The target is a cyclin-like domain-containing protein from Mesangiospermae.

Target sequence: MKILGEALKLCQPINSNSISVHRPRFCTLLQLNKSAQELAAHIGEVVINKCFCTRRNPISISAADIYLACQLEDKRKTQAEICKVTGLTEVTLCKVYKELQQCPP

Starting nanobody, numbered sequentially along the chain: QVQLVESGGGLVQPGGSLRLSCAASGSISSDVSVGWYRQAPGEQRESVASMIMNYLTRYADSVKGRFTISRDNAKNTVALQMNSLKPEDTAVYYCHAMDIEYDYRYHYWGQGTQVTVSS

Predicted starting complex, target first:
Amino acid sequence: MKILGEALKLCQPINSNSISVHRPRFCTLLQLNKSAQELAAHIGEVVINKCFCTRRNPISISAADIYLACQLEDKRKTQAEICKVTGLTEVTLCKVYKELQQCPP
Amino acid sequence: QVQLVESGGGLVQPGGSLRLSCAASGSISSDVSVGWYRQAPGEQRESVASMIMNYLTRYADSVKGRFTISRDNAKNTVALQMNSLKPEDTAVYYCHAMDIEYDYRYHYWGQGTQVTVSS
Repeated sequence: MKILGEALKLCQPINSNSISVHRPRFCTLLQLNKSAQELAAHIGEVVINKCFCTRRNPISISAADIYLACQLEDKRKTQAEICKVTGLTEVTLCKVYKELQQCPP
Repeated sequence: QVQLVESGGGLVQPGGSLRLSCAASGSISSDVSVGWYRQAPGEQRESVASMIMNYLTRYADSVKGRFTISRDNAKNTVALQMNSLKPEDTAVYYCHAMDIEYDYRYHYWGQGTQVTVSS
């Protein structure tokens, strides 16, 4: 019987620890308040629980979580500001955040 | 361009229930937030319930445990189940959606449906 470990090598779901490693550093650099940080964490939990498998790395997902949370909290940070802190291009950030919005329920 | 139309308002006695429905003329599946606001006479419009990214629900403290927001993507509708209604829930209820394009936020509002809780 094939073991679970080999299946995990071929297609691994997003690990919440991978996403949560980068988020605190980015939130500090962006000077986000507690409300925005908590919302970004909740969006990240949704991504992990609902988006079974994604091609995006944890840094990109963390950046998109933060961007969405900022827009929802009326603490606007531009895509350029997020990209300066995270190292993403604006094209990549836009693609990733749109992919997160389209995750099936 | 999204158009929102509410239905399900009316007169109900305290302790009663109502179910509001919001039909959208365009797809709301890509919207960042969909939900409900209300405005009582002489008051500012306030958020009642919202659903973020199809999953994360948020409620005003005054309605937690009594109201439930739900979404039916197949019917392109958003509903608000309102239980244990109180006179202070009397207001015009508005369906709301928000989308983000680049760094711009776009808000869409329905015309509102009256909910009256009175003996």

All structures and binding outcomes here come from prediction, and none has been measured.

We begin with S33A/Y55H/L56R versus the starting design, our baseline, and predicted binding favors the baseline by a wide margin. In the binder, Ser33 of CDR1 only grazes the target's Leu72. In CDR2, Tyr55 rests against the target's Val46, Lys50, Cys103 and Pro105, and Leu56 against His42. The variant cannot be placed reliably on the target. A smaller ring and a new charge may both disturb this surface, but we cannot separate the three substitutions.

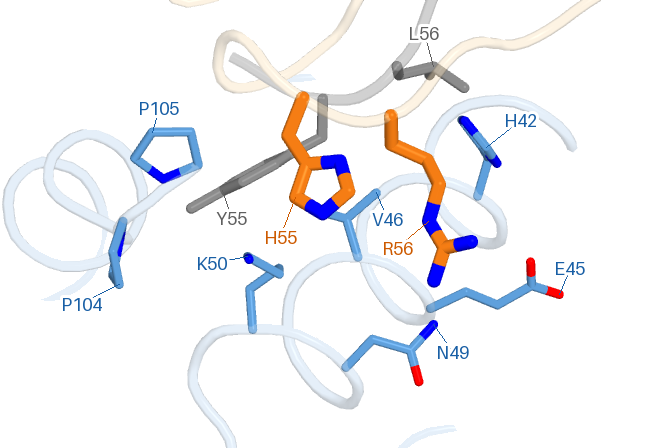
Y55H and L56R near the target's His42, Val46, Lys50 and Pro105, with old side chains in gray, new ones in orange and target residues in blue. Here and below, any dashes link polar atoms that lie close in one sampled model; some don't hold up in repeat predictions, and the text doesn't count them.

For M53F, the computed verdict is a gain. The binder's Met53, in CDR2, lies against the target's Ile43, Leu68, Leu100 and Gln101. Phenylalanine gives up Ile43, keeps the rest and reaches Tyr97. A rigid aromatic ring probably fits this largely hydrophobic helical patch better than a flexible chain, even though the binder's Val32 and Met98 ease away from the target's Leu72. M53F joins the baseline.

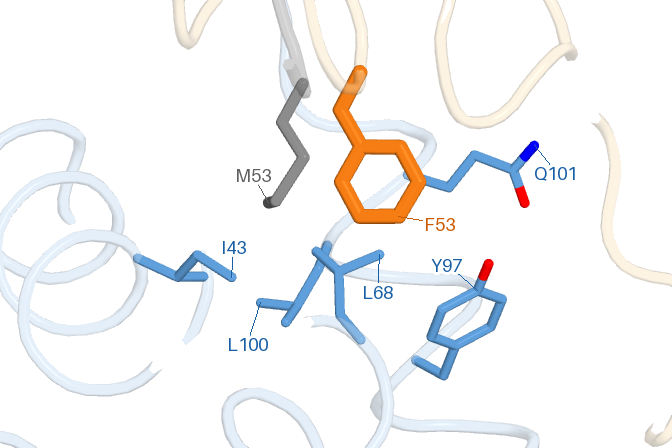
M53F among the target's Ile43, Leu68, Tyr97, Leu100 and Gln101.

Our model suggests that D31Q has little effect on recognition of the target. Aspartate and glutamine at this CDR1 position both just brush the target's Gln101, so the negative charge seems to matter little. We keep Asp31.

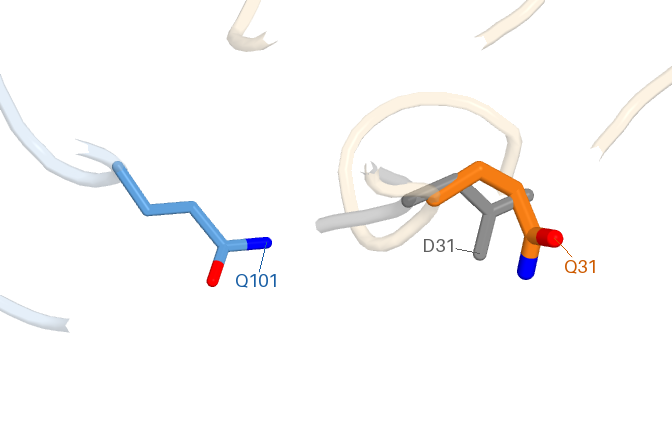
D31Q beside the target's Gln101.

Judged against the baseline, Y55T is predicted to bind less well. The binder's Tyr55 spans the target's Val46, Lys50, Cys103 and Pro105, and in this baseline it also hydrogen-bonds to the backbone of Leu100. Threonine retains only Pro105, presumably because it is too short to bridge the site. Neighboring contacts shift too, with the binder's Phe53 trading the target's Tyr97 for Ile43. Tyrosine stays.

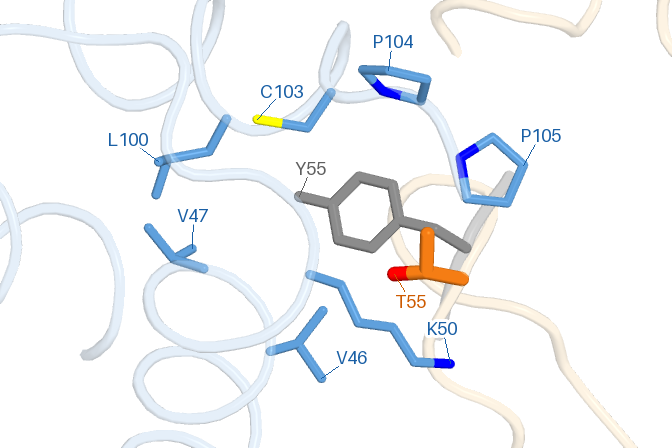
Y55T with the target's Val46, Lys50, Leu100, Cys103 and Pro105.

With D103E, the predicted outcome is a loss of affinity. The binder's Asp103, in CDR3, hydrogen-bonds to the target's Tyr67 and the backbone of Gln79 while resting on Thr78. Glutamate makes no lasting contact, and the binder's neighboring Tyr102 loses its hold on the target's Tyr67, Gln79 and Glu90. The charge is unchanged, so geometry is the likely cause: one extra methylene can put a carboxylate out of register. We retain aspartate.

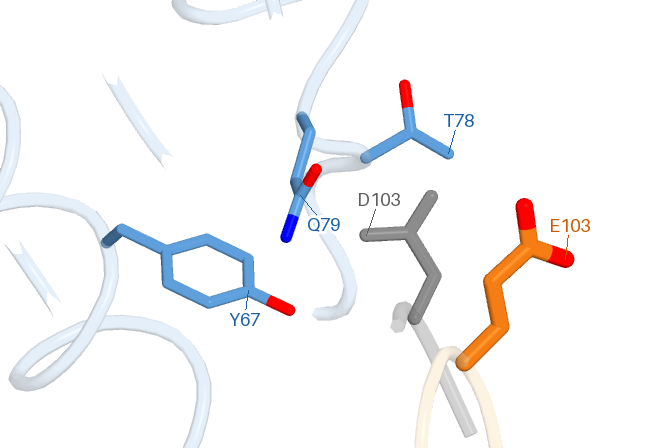
D103E beside the target's Tyr67, Thr78 and Gln79.

S30N versus the baseline is about a tie in predicted binding. This CDR1 residue hydrogen-bonds to the target's Gln101 through its own backbone, which asparagine does just as serine did. The baseline keeps Ser30.

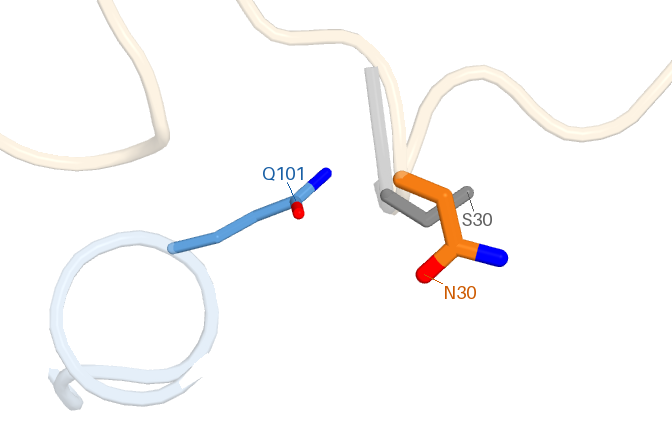
S30N near the target's Gln101.

The computed verdict on I52Y is a loss. The binder's Ile52, in CDR2, nestles against the target's Leu68 and Leu72, whereas tyrosine keeps only Leu72. The binder's Val32 and Met98 regain Leu72, and its Arg105 adds a hydrogen bond to the target's Gln71, without making up the difference. A compact aliphatic side chain seems to suit these leucines better than a long ring with a polar tip, and Ile52 remains.

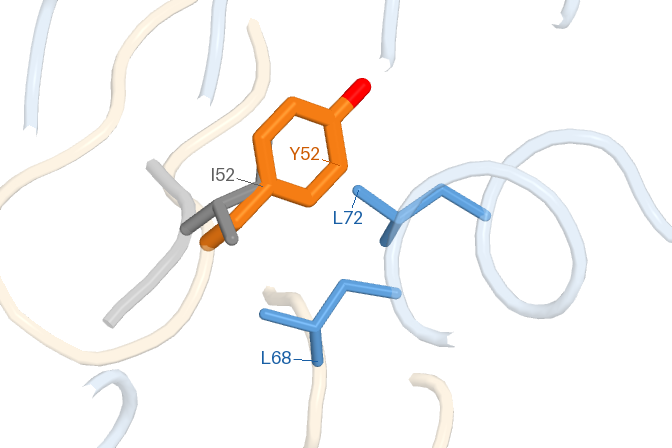
I52Y against the target's Leu68 and Leu72.

Our model suggests that S30A/D99E/R105T hinders recognition of the target. Alanine preserves the backbone bond at binder position 30, and neither acid at CDR3 position 99 holds a stable contact. The binder's Arg105, also in CDR3, forms a salt bridge with the target's Asp74 and hydrogen-bonds to the backbone of Gln71, although it sits near the like-charged Arg76. Threonine hydrogen-bonds to Gln71 but has no salt bridge. That is a plausible cost, though it is not isolated, and the binder's Tyr102 also loses the target's Gln79 and Glu90. None of these substitutions is kept.

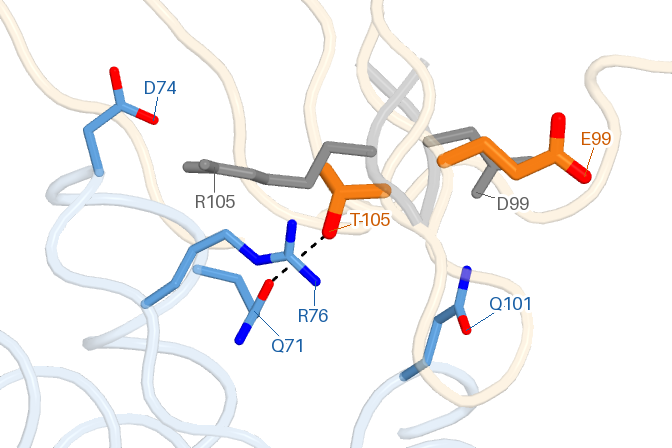
R105T and D99E with the target's Gln71, Asp74, Arg76 and Gln101.

Relative to the baseline, L56A/Y102F/D103Y is predicted to bind far less well. Alanine shortens the binder's Leu56, which here covers the target's His42, Ile43 and Val46. Phenylalanine removes the hydroxyl from the binder's Tyr102, a hydrogen-bond partner of the target's Glu90, and tyrosine puts a bulky ring where Asp103 made its close polar contacts. No dependable binding arrangement emerges. Any of the three could contribute, and the baseline stands.

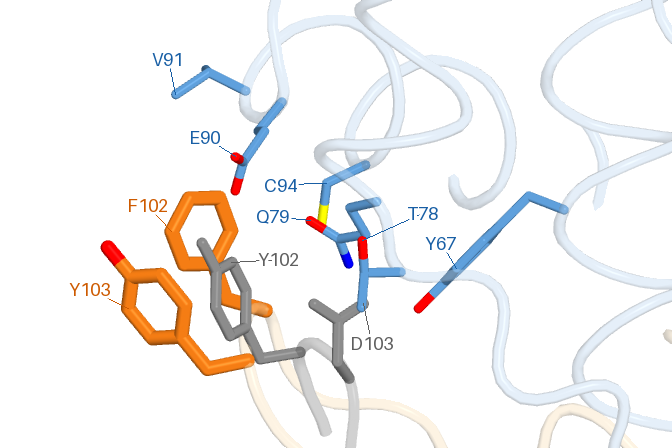
Y102F and D103Y near the target's Tyr67, Thr78, Gln79 and Glu90.

For I52F/R58I/D103G, the prediction is a large loss of affinity. The binder's Arg58, in CDR2, lies on the target's Leu39 and forms a salt bridge with Glu73, which isoleucine cannot do. Glycine removes the Asp103 carboxylate, and position 52 again receives a ring. The modelled complex is too uncertain to show new contacts or apportion blame, and we set the variant aside.

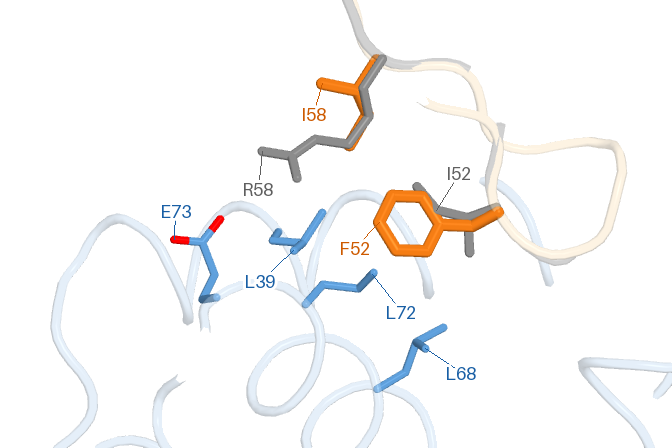
R58I and I52F, overlaid on the baseline's pose, with the target's Leu39, Leu68, Leu72 and Glu73.

Between Y55Q and the baseline, the predicted advantage goes to the baseline. Glutamine still reaches the target's Val46 and Lys50, but loses Cys103, Pro105 and the bond to the Leu100 backbone. The binder's Ser30 also lets go of the target's Gln101, amid other rearrangements. Threonine and glutamine each cover only part of the site, which suggests that tyrosine's broad ring and hydroxyl are needed to span it.

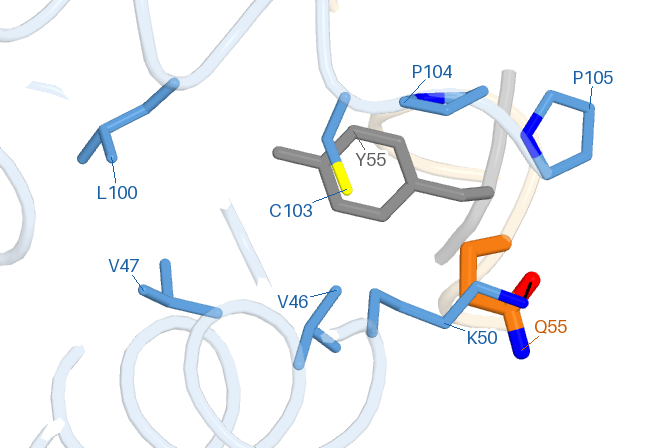
Y55Q with the target's Val46, Lys50, Leu100, Cys103 and Pro105.

V32Y/Y55V/R58M draws a computed verdict of a large loss. The binder's Val32, in CDR1, lightly touches the target's Leu68, Leu72, Tyr97 and Gln101, and tyrosine might crowd that space. Meanwhile, valine replaces the Tyr55 ring and methionine removes the Arg58 charge. The variant has no trustworthy placement, so these remain possibilities, and the baseline is unchanged.

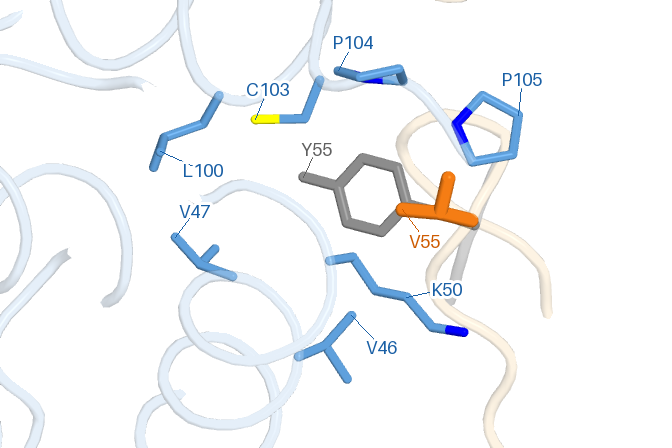
Y55V near the target's Val46, Lys50, Leu100, Cys103 and Pro105.

Our model suggests that D31M/S33N/M98I enhances recognition of the target. All three binder positions make only glancing contact. Position 31 stays near the target's Gln101 and position 33 near Leu72, while position 98, in CDR3, keeps Leu72 and leaves Gln71. The binder's Arg105 also stops resting against Gln71. These contacts do not explain the gain, and no single substitution can claim it. All three enter the baseline.

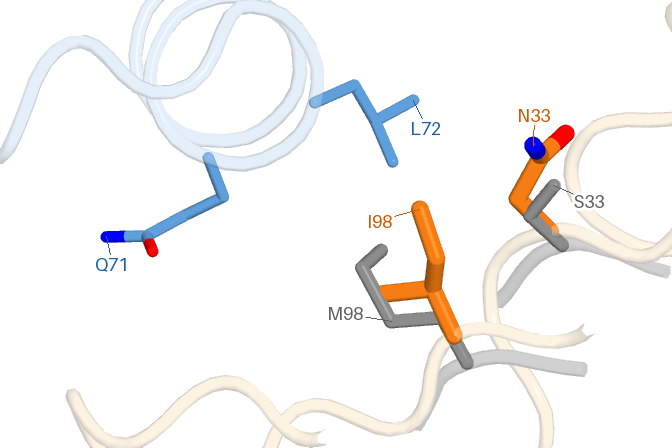
M98I and S33N beside the target's Gln71 and Leu72.

Judged against this baseline, M31F/V32A/F53G gives greatly diminished predicted binding. Binder positions 31 and 32 only skim the target, whereas glycine strips away the Phe53 ring that sits on the target's Leu68, Tyr97, Leu100 and Gln101. The variant finds no convincing position on the target. The missing ring is the natural suspect, though it is not tested alone, and the variant is dropped.

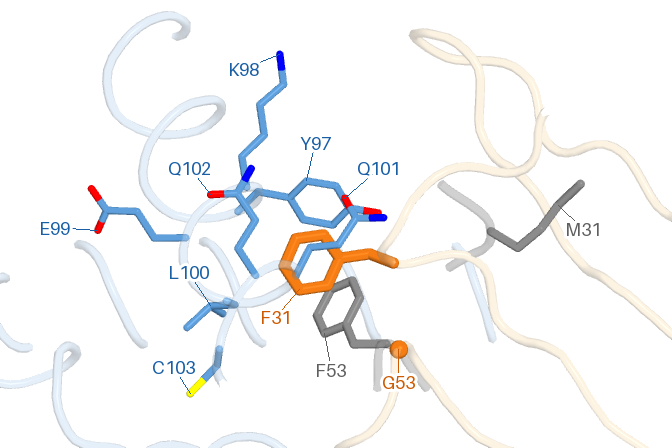
M31F and F53G, overlaid on the baseline's pose, near the target's Tyr97, Leu100 and Gln101.

With F53R, we have a predicted loss of affinity. Arginine lies against the target's Gln101 and hydrogen-bonds to its backbone, but abandons Leu68, Tyr97 and Leu100. The binder's Ser30 loses its own bond to Gln101 as well. A new hydrogen bond apparently cannot replace hydrophobic coverage here, so Phe53 stays.

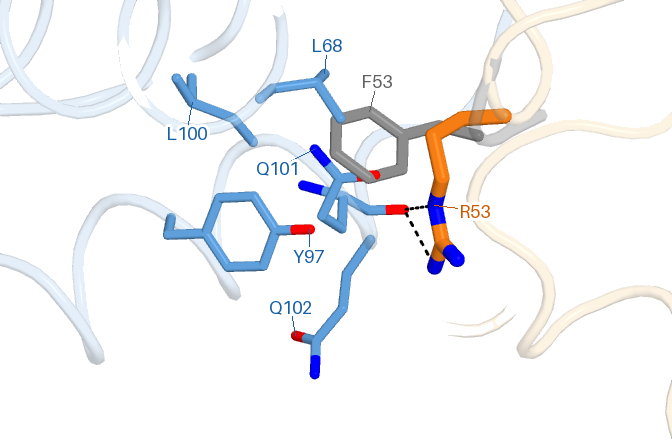
F53R with the target's Leu68, Tyr97, Leu100 and Gln101.

N54F versus the baseline goes to the baseline in predicted binding. The binder's Asn54, in CDR2, brushes the target's Gln101 and Pro105. Phenylalanine extends to Gln102 and Cys103 without settling firmly on anything. The binder's Ile52 loses the target's Leu68, while Val32 moves onto Leu68 and Leu72. The ring may shift the loop for little return, although the contacts give no clear cause. We keep asparagine.

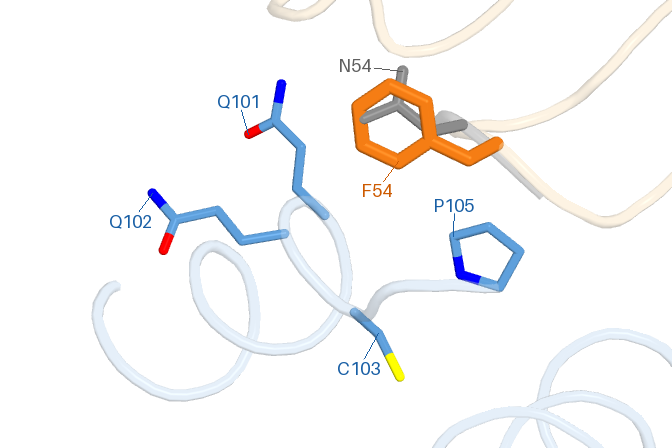
N54F near the target's Gln101, Gln102, Cys103 and Pro105.

For S30N on the current baseline, the computed verdict is roughly neutral. As before, the binder's backbone bond to the target's Gln101 survives, consistent with a side chain that contributes little. Serine is retained.

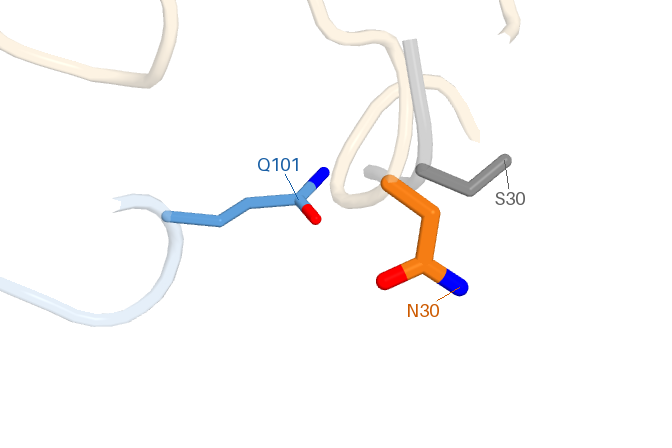
S30N beside the target's Gln101.

Our model suggests that V32A improves recognition of the target. Valine and alanine at this CDR1 position both make only light contact with the target's Leu68, Leu72 and Tyr97. The smaller side chain may let its neighbors settle, but the contacts do not show why. V32A was also part of M31F/V32A/F53G, so a poor combination can hide a useful substitution. It joins the baseline.

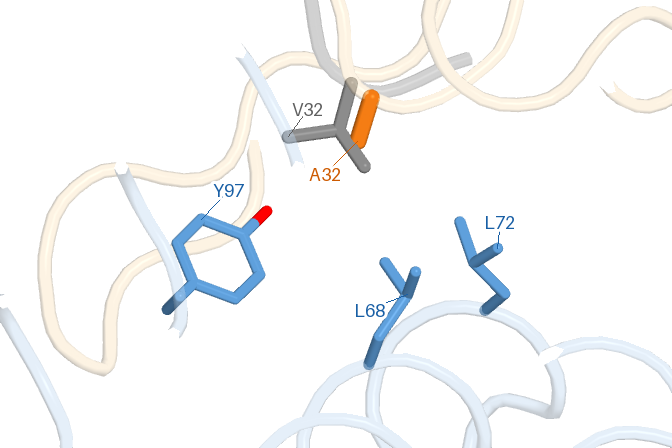
V32A near the target's Leu68, Leu72 and Tyr97.

The best design overall therefore carries D31M/V32A/S33N/M53F/M98I. It is predicted to bind far better than the starting nanobody, with moderate confidence in the modelled interface.

Final sequence: QVQLVESGGGLVQPGGSLRLSCAASGSISSMANVGWYRQAPGEQRESVASMIFNYLTRYADSVKGRFTISRDNAKNTVALQMNSLKPEDTAVYYCHAIDIEYDYRYHYWGQGTQVTVSS

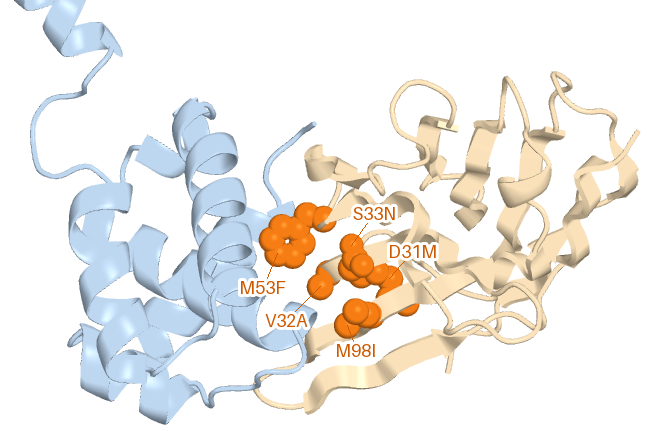
The final complex, with the target in pale blue, the binder in pale orange and side chains that differ from the start as orange spheres.

What the predictions favor on this target is hydrophobic coverage from CDR2 and well-placed polar contacts from CDR3. Binder position 53 does best with phenylalanine, on the target's Leu68, Tyr97, Leu100 and Gln101. Position 55 favors tyrosine, spanning the target's Val46, Lys50 and Cys103 and bonding to the Leu100 backbone. Position 52 prefers a compact aliphatic residue against the target's Leu72, and position 103 the short reach of aspartate toward Tyr67 and Gln79.

The binder's Leu56, on the target's His42, Ile43 and Val46, and its Tyr102, bonded through its backbone to Tyr67, look worth keeping. So do the salt bridges from the binder's Arg58 and Arg105 to the target's Glu73 and Asp74, respectively, although all four residues were changed only in combinations. In the binder's CDR1, alanine is favored at position 32, while positions 30 and 31 tolerate some variety. The predictions discourage arginine at 53, smaller side chains at 55, added rings at 52 or 54, and lengthening the acid at 103.